Designing a nanobody against Golgi SNAP receptor complex member 1

A tryptophan, the bulkiest of side chains, stands out from the helical site on this target, Golgi SNAP receptor complex member 1 from Pentapetalae. Leucines and glutamines accompany it, along with a patch of charged residues. Every structure here was predicted, and every effect rests on a computed assessment of the interface, not on a measurement.

Target: MEVSSSWDALRKQARKLEAQLDEQMNSYRKVVSTKVSTKSDTTETDLESGIDQLLKQLQQLNSQMQAWVSSGGSEMVSHTLTRHQEILQDLTQVLWVLNQ

Starting nanobody: QVQLQESGGGLVQAGGSLRLSCAASGRTDSINAMGWFRKAPGKEREFVAAINLLVDITYYADSVKGRFAFSRDNAKNTVYLQMNSLKPEDTAVYYCVADTSYIRVSPRAESWDYWGQGTQVTVSS

The predicted pose of the binder on its target:
């Protein structure tokens, strides 16, 4: 398997995780915005646990892409990785705002 | 299990500086966020600063922005709070906090599972 095929597989996995995170974030946003009490319920806790796991998986996948780039990646591939890293940062910023 | 040990508190004159340290031990590989809260007599616990360790983004309370700086040393599992231009209003017990979730990074004290014992900071006028 060529090195570029391995990169494409990592990139596709990252986009899939990002799409799953977006769905879970939308559900979480609704739960938090309609909440009357500051107490967590089971639904909120399950969504938090799921989002936390997806964030960890995405960070790990971005680290694998970083290792690929460090071993000989092109400038175009490096820019693509930077965009994935920025998406992860943006998601954590949204979570900060939601938990004010 | 995570244990947190603060140090670096003390007495300082207004306009002075202090640097707080917080060393983490135990299951430090499970720590995903760290931060600082403070409690002054007659007041509720107040958020000071926090870092999301997934992405290395730091947040500050408006009352300390520009005066306090958060930093960390990954090799030592230690975070620092550099406090400059101190005011009498900064007098409080400062607590190091940690959590095992990236989502619970929040200015709300109840979102943080692990708390240190606190270190006293006193700023005299």
């Amino acid at each position: 398997m060529e090195v570029s095929s391995s990169w494409d597989a990592l990139r596709k996995q990252a986009r899939k995780l990002e799409a799953q995170l977006d769905e879970q974030m939308n559900s979480y946003r609704k739960v938090v915005s309609t909440k009357v009490s500051t107490k967590s319920d089971t639904t909120e806790t399950d969504l938090e646990s799921g989002i936390d796991q997806l964030l960890k998986q995405l960070q790990q996948l971005n680290s694998q892409m970083q290792a690929w780039v460090s071993s000989g990646g092109s400038e175009m591939v490096s820019h693509t990785l930077t965009r994935h890293q920025e998406i992860l940062q943006d998601l954590t910023q949204v979570l900060w705002v939601l938990n004010q | 299990q995570v244990q947190l040990q603060e140090s670096g508190g003390g007495l300082v004159q207004a306009g002075g500086s202090l640097r707080l340290s917080c060393a983490a031990s135990g299951r430090t590989d499970s720590i995903n966020a760290m931060g600082w809260f403070r409690k002054a007599p007659g007041k509720e616990r107040e958020f000071v600063a926090a870092i999301n360790l997934l992405v290395d983004i730091t947040y500050y309370a408006d009352s300390v922005k520009g005066r306090f700086a958060f930093s960390r040393d990954n090799a030592k599992n230690t975070v620092y709070l550099q406090m400059n231009s101190l005011k009498p209003e900064d007098t409080a017990v400062y607590y190091c906090v940690a959590d095992t979730s990236y989502i619970r990074v929040s200015p709300r004290a109840e979102s943080w599972d692990y708390w240190g014992q606190g270190t006293q900071v006193t700023v005299s006028s």

Numbering runs sequentially along each chain and follows no antibody scheme. At the start, the binder's framework F47, CDR2 Y59 and CDR3 V105 and P107 surrounded target W96. Substitutions always refer to the binder, and each variant was compared with the current lead, initially this starting design.

1. V55->R/Y59->Q/S101->Y/Y102->K altered CDR2 and CDR3. V55 had rested against target L88, Q89 and T92, while Y59 hydrogen-bonded to target Q93 and covered W96. S101 and the Y102 backbone both bonded to target D52. Predicted affinity fell sharply. The variant could not be placed reliably, and with so many contacts disturbed, no single cause stood out.

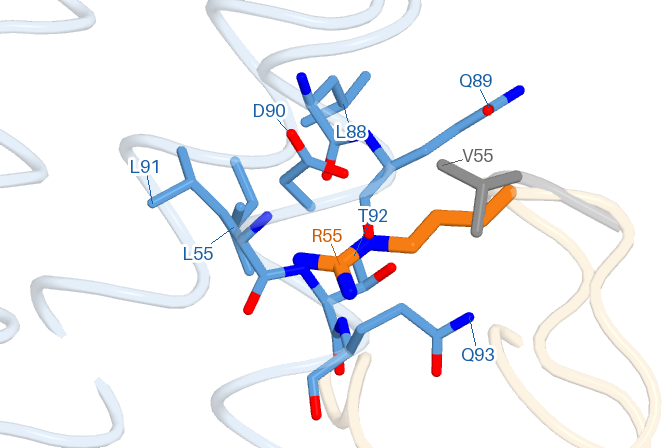
V55->R (old side chain gray, new orange) is overlaid on the lead's pose near target L88, Q89 and T92 (blue). The close-ups each come from a single predicted structure, whose polar contacts are dashed; the text counts only contacts that most of the models share.

2. S101->T/I103->P changed two CDR3 residues: the serine bonded to target D52, and the isoleucine that nestled among target Y28, E48, I51, D52 and L95 and made a backbone hydrogen bond to N99. The pair was expected to reduce affinity greatly, and no dependable pose emerged. Proline lacks an amide hydrogen and restricts the backbone, so it may have disrupted this stretch.

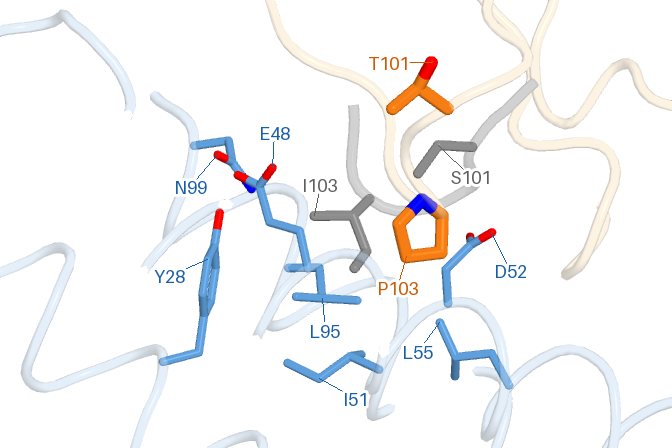
I103->P and S101->T are overlaid on the lead's pose near target Y28, D52 and L95.

3. N52->V/S106->D replaced a CDR2 asparagine that grazed target T92 and a CDR3 serine bonded to the backbone of target N99. This was computed to be highly unfavorable, leaving the binding mode uncertain. Aspartate normally cannot donate a hydrogen bond as serine does, which may have contributed.

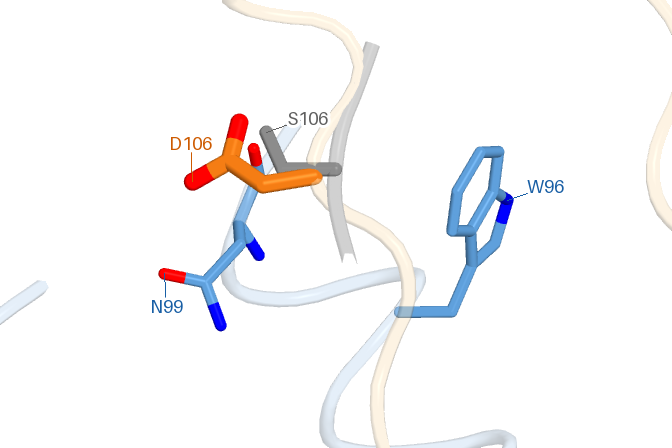
S106->D is overlaid on the lead's pose beside target W96 and N99.

4. Y102->D/P107->A removed the CDR3 ring lying against target L55 and K56 and the proline against target W96 and Q100. The variant was expected to be a much weaker binder and had no reliable pose. Added negative charge near target D52, or a looser loop beside W96, could have been responsible.

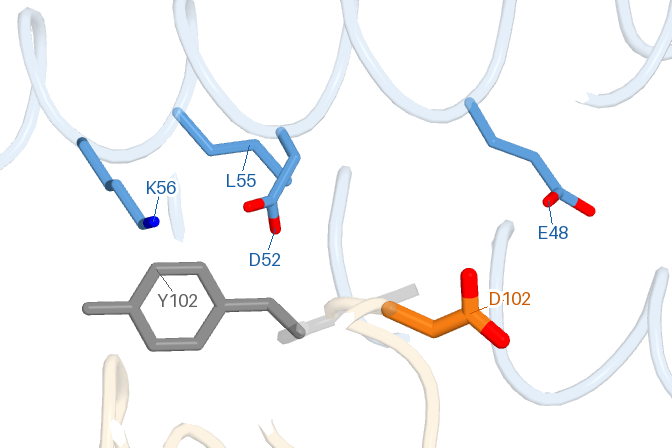
Y102->D is overlaid on the lead's pose near target D52, L55 and K56.

5. S101->T/S106->P exchanged the CDR3 serines that bonded to target D52 and N99. Predicted affinity dropped steeply, and the complex could not be modelled with confidence. Threonine's branch and proline's ring both limit backbone shape, perhaps too much for this loop.

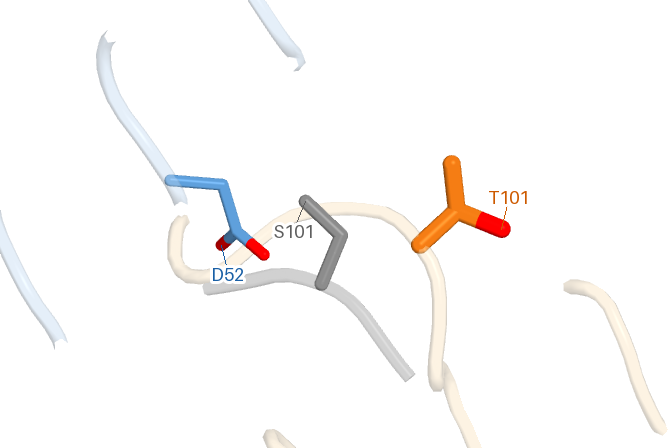
S101->T is overlaid on the lead's pose next to target D52.

6. Y59->I/Y102->Q took away two tyrosines, one against target Q93 and W96, the other against target L55 and K56. The change was computed to be strongly unfavorable. No trustworthy pose remained, possibly because aromatic contact was lost on both sides of the site.

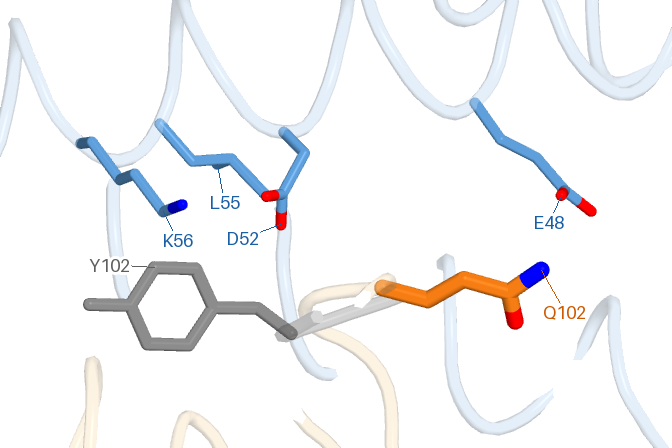
Y102->Q is overlaid on the lead's pose near target D52, L55 and K56.

7. I57->T/Y102->R changed the CDR2 residue touching target Q89 and, again, the tyrosine at target L55 and K56. A far weaker binder was expected, and its placement was unresolved. Arginine might have paired with target D52, but might equally have been repelled by K56.

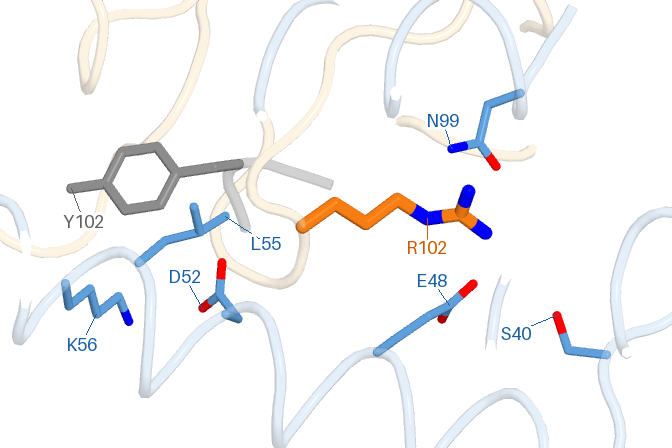
Y102->R is overlaid on the lead's pose near target E48, D52 and K56.

8. L54->A/I103->V trimmed two hydrophobic residues. L54 in CDR2 had contacted target L55, Q59 and L88, and I103 had occupied the patch around target Y28 and L95. The pair was expected to enhance affinity and became the current lead. A54 only brushed target Q59 and L88, while V103 kept most of its predecessor's contacts and gained a backbone hydrogen bond to target D52. Smaller side chains may have let the backbone settle closer.

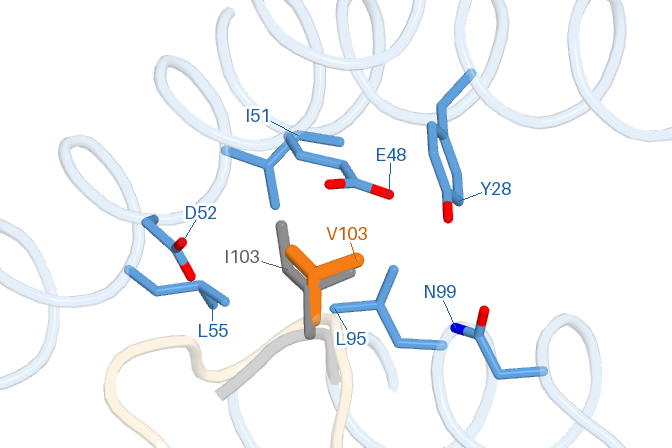
I103->V is shown among target Y28, E48, I51, D52 and L95.

9. Y59->F/V103->I removed the hydroxyl bonded to target Q93 and restored isoleucine where valine's backbone had bonded to target D52 and N99. Predicted affinity fell a long way. F59 still met target W96, but the Q93 bond and position 103's backbone bond to D52 were gone. Either loss could explain the decline.

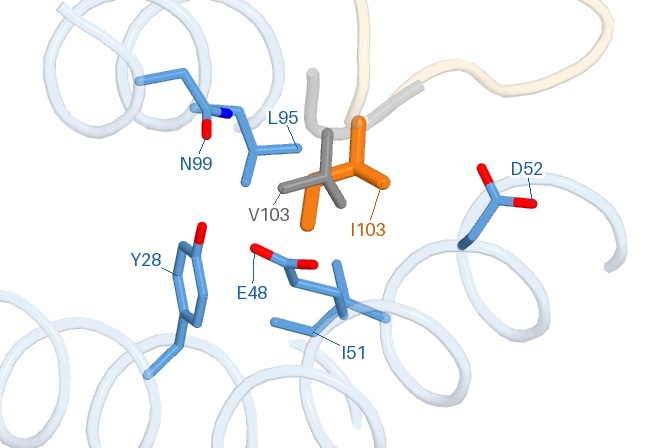
V103->I is shown near target D52, L95 and N99.

10. N52->T/Y102->W altered the asparagine now resting on target T92 and the tyrosine against target D52, L55 and K56. The result was computed to be unfavorable. Binder T52 kept the T92 contact, and W102 kept the backbone bond to target D52, but its ring left K56 and reached Q59 and L88. The larger ring may have fitted less well there.

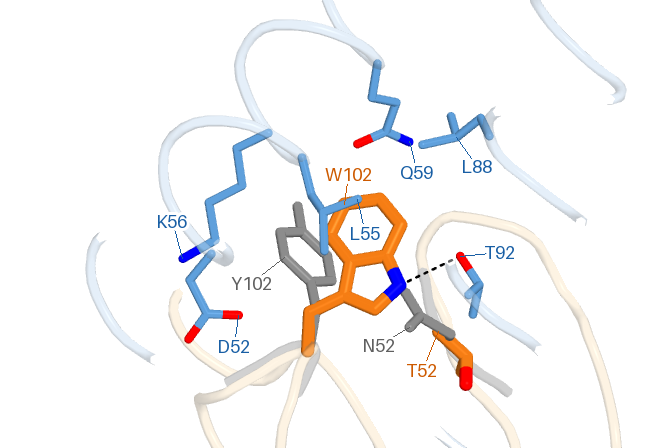
Y102->W and N52->T are shown with target D52, L55, Q59, L88 and T92.

11. S101->T/R108->N changed CDR3 residues that bonded to target D52 and to the backbone of target Q100. This was expected to reduce affinity markedly. The binder shifted: T101 bonded through its backbone to target K56, N108 made no lasting contact, and Y102 lost its bond to target D52. New contacts from binder V103 and R104 apparently did not compensate.

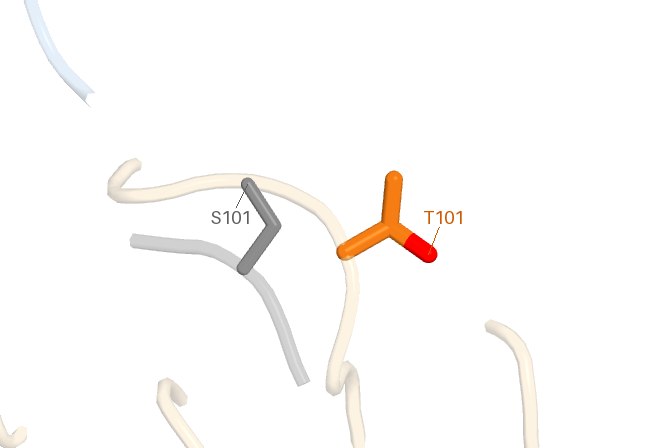
S101->T is shown with the old binder overlaid on the new pose and no target residue close enough to draw.

12. A54->F/R104->Y put rings in place of a CDR2 alanine that skimmed target Q59 and L88 and a CDR3 arginine just reaching target E48. The variant was expected to be a far weaker binder, with no credible pose. Crowding at position 54 and lost positive charge near the acidic patch were both plausible causes.

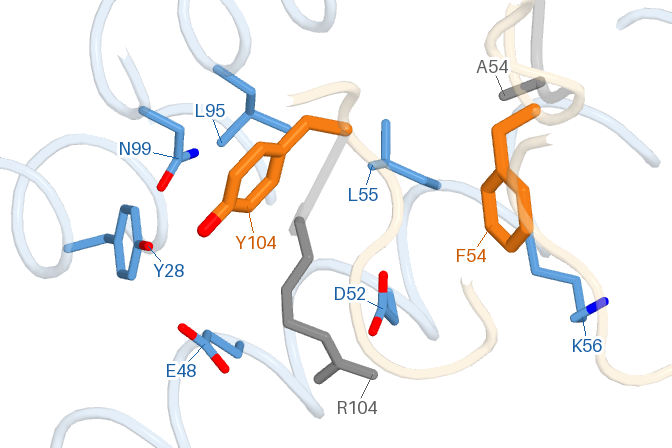
R104->Y and A54->F are overlaid on the lead's pose near target E48, D52 and L55.

13. A54->V/Y59->L enlarged the alanine near target Q59 and L88 and replaced the tyrosine at target Q93 and W96. Predicted affinity plunged, and the binder could not be positioned reliably. Leucine offers neither a flat ring nor a hydroxyl, though the valine may have shared the blame.

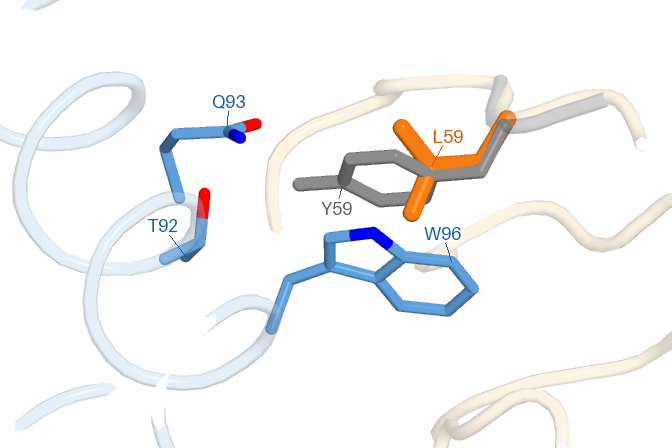
Y59->L is overlaid on the lead's pose beside target T92, Q93 and W96.

14. A54->T/I57->V/Y102->T/V105->T changed residues lying, respectively, near target Q59 and L88, on Q89, across D52, L55 and K56, and on W96. Together they were expected to reduce affinity. T54 met target L55 and K56, V57 moved to target T92, and T102 added a side-chain bond to target D52. T105 only grazed target W96 and N99, so weaker hydrophobic cover of the tryptophan may have outweighed the gains.

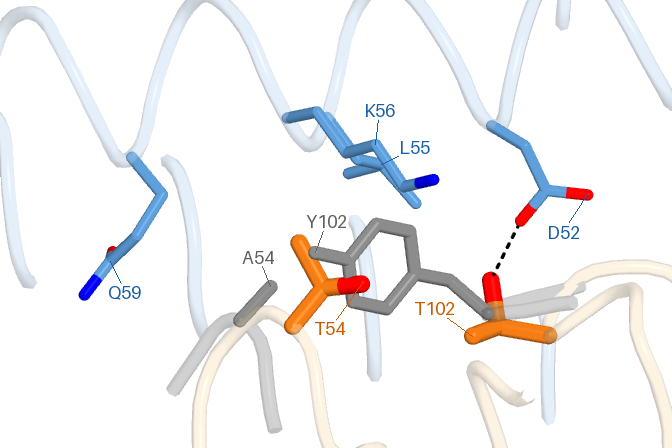
Y102->T and A54->T are shown with target D52, L55, K56 and Q59.

15. I57->T/R108->K replaced the isoleucine on target Q89 and the arginine bonded to the backbone of target Q100. Predicted affinity rose, and the variant became the current lead. T57 lightly touched target Q89 and T92, and K108 lightly touched target N99 and Q100. These fainter contacts did not explain the gain. Because I57->T was also in variant 7, suspicion there shifted toward Y102->R.

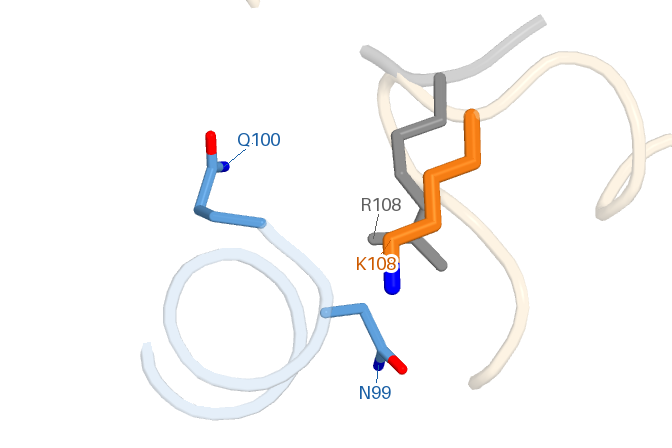
R108->K is shown beside target N99 and Q100.

16. L53->Q/S101->T/V103->F/K108->Y involved a CDR2 residue whose backbone bonded to target Q59, the serine at target D52, the valine in the target's Y28 and L95 patch, and the lysine near target Q100. The set was computed to be very unfavorable and gave no dependable pose. Phenylalanine was perhaps too bulky at 103. S101->T had also accompanied a large predicted loss each time, though it was never tried alone.

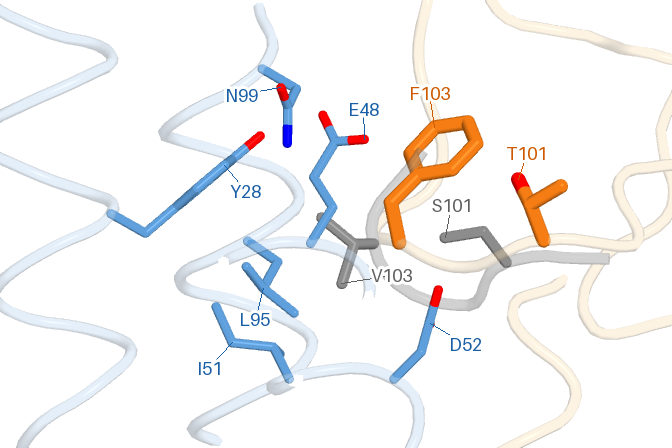
V103->F and S101->T are overlaid on the lead's pose near target Y28, D52 and L95.

17. V55->Q/D99->N/Y102->G/S106->Y changed the valine on target L88, Q89 and T92, a CDR3 aspartate with no stable target contact, the tyrosine at target D52, L55 and K56, and a serine now only skimming target W96 and N99. The variant was expected to be a stronger binder and became the current lead. Its pose shifted. Q55 hydrogen-bonded to target T92, Y106 bonded to and lay against target D52, and V103 now rested on target D52 and K56. Binder N99 and G102 made no steady contact, and S101 lost its bond to target D52. Glycine's flexibility may have let CDR3 rearrange, but no substitution could be credited alone.

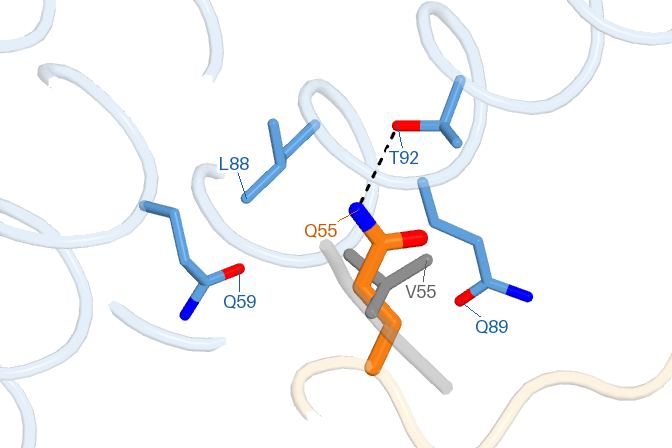
V55->Q is shown with target Q59, L88, Q89 and T92.

18. V103->Y/P107->I enlarged the valine on target D52 and K56 and replaced the proline on target W96 and N99. Predicted affinity fell substantially. Y103 contacted target Q59 instead, I107 kept only W96, and Y106 no longer lay against target D52. Binder Q55 gained a bond to target Q59, but the extra bulk or the lost proline probably unsettled CDR3.

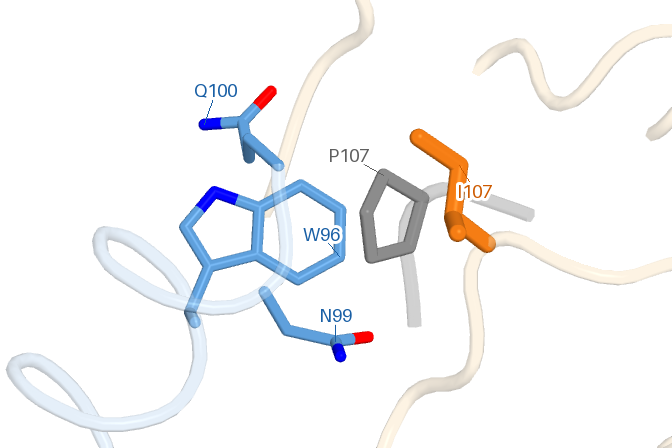
P107->I is shown near target W96, N99 and Q100.

Variant 17 was the best design overall, combining its own substitutions with those of variants 8 and 15. It was expected to be a much stronger binder than the start, and its interface was predicted with confidence.

Final nanobody: QVQLQESGGGLVQAGGSLRLSCAASGRTDSINAMGWFRKAPGKEREFVAAINLAQDTTYYADSVKGRFAFSRDNAKNTVYLQMNSLKPEDTAVYYCVANTSGVRVYPKAESWDYWGQGTQVTVSS

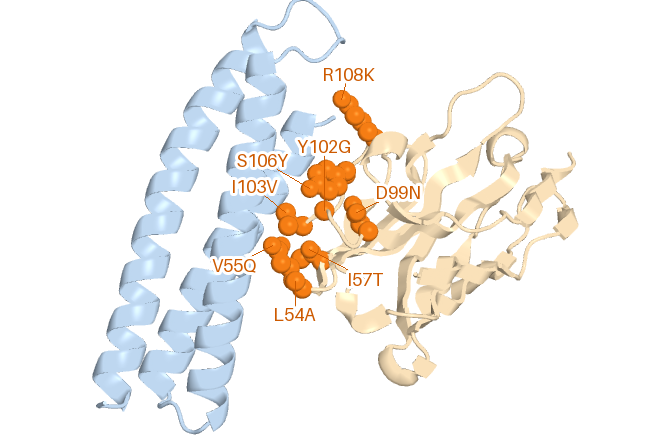
The final complex shows the target in pale blue, the binder in pale orange and the side chains that differ from the start as orange spheres.

The predictions favor a binder that encloses target W96 with aromatic and nonpolar side chains, here F47, Y59, V105 and P107. Every variant that replaced Y59, V105 or P107 lost predicted affinity, although each carried other substitutions too.

At the target's acidic patch, they favor positive charge and hydrogen-bond donors. In the final model, binder R104 formed salt bridges with target E48 and D52, lay along T92 and L95, and hydrogen-bonded to N99. Binder Y106 also bonded to target D52, with compact V103 against D52 and K56. In CDR2, the favored residues are a small A54 against target Q59, a polar Q55 bonded to target T92, and T57 against target Q89.

The predictions argue against larger residues at binder position 54, against rings or proline at 103, and against threonine at 101. Charged residues at 102 appeared only in poorly scoring variants, whereas glycine there accompanied a rearranged interface. Since all substitutions came in groups, these preferences are best treated as features of a combination.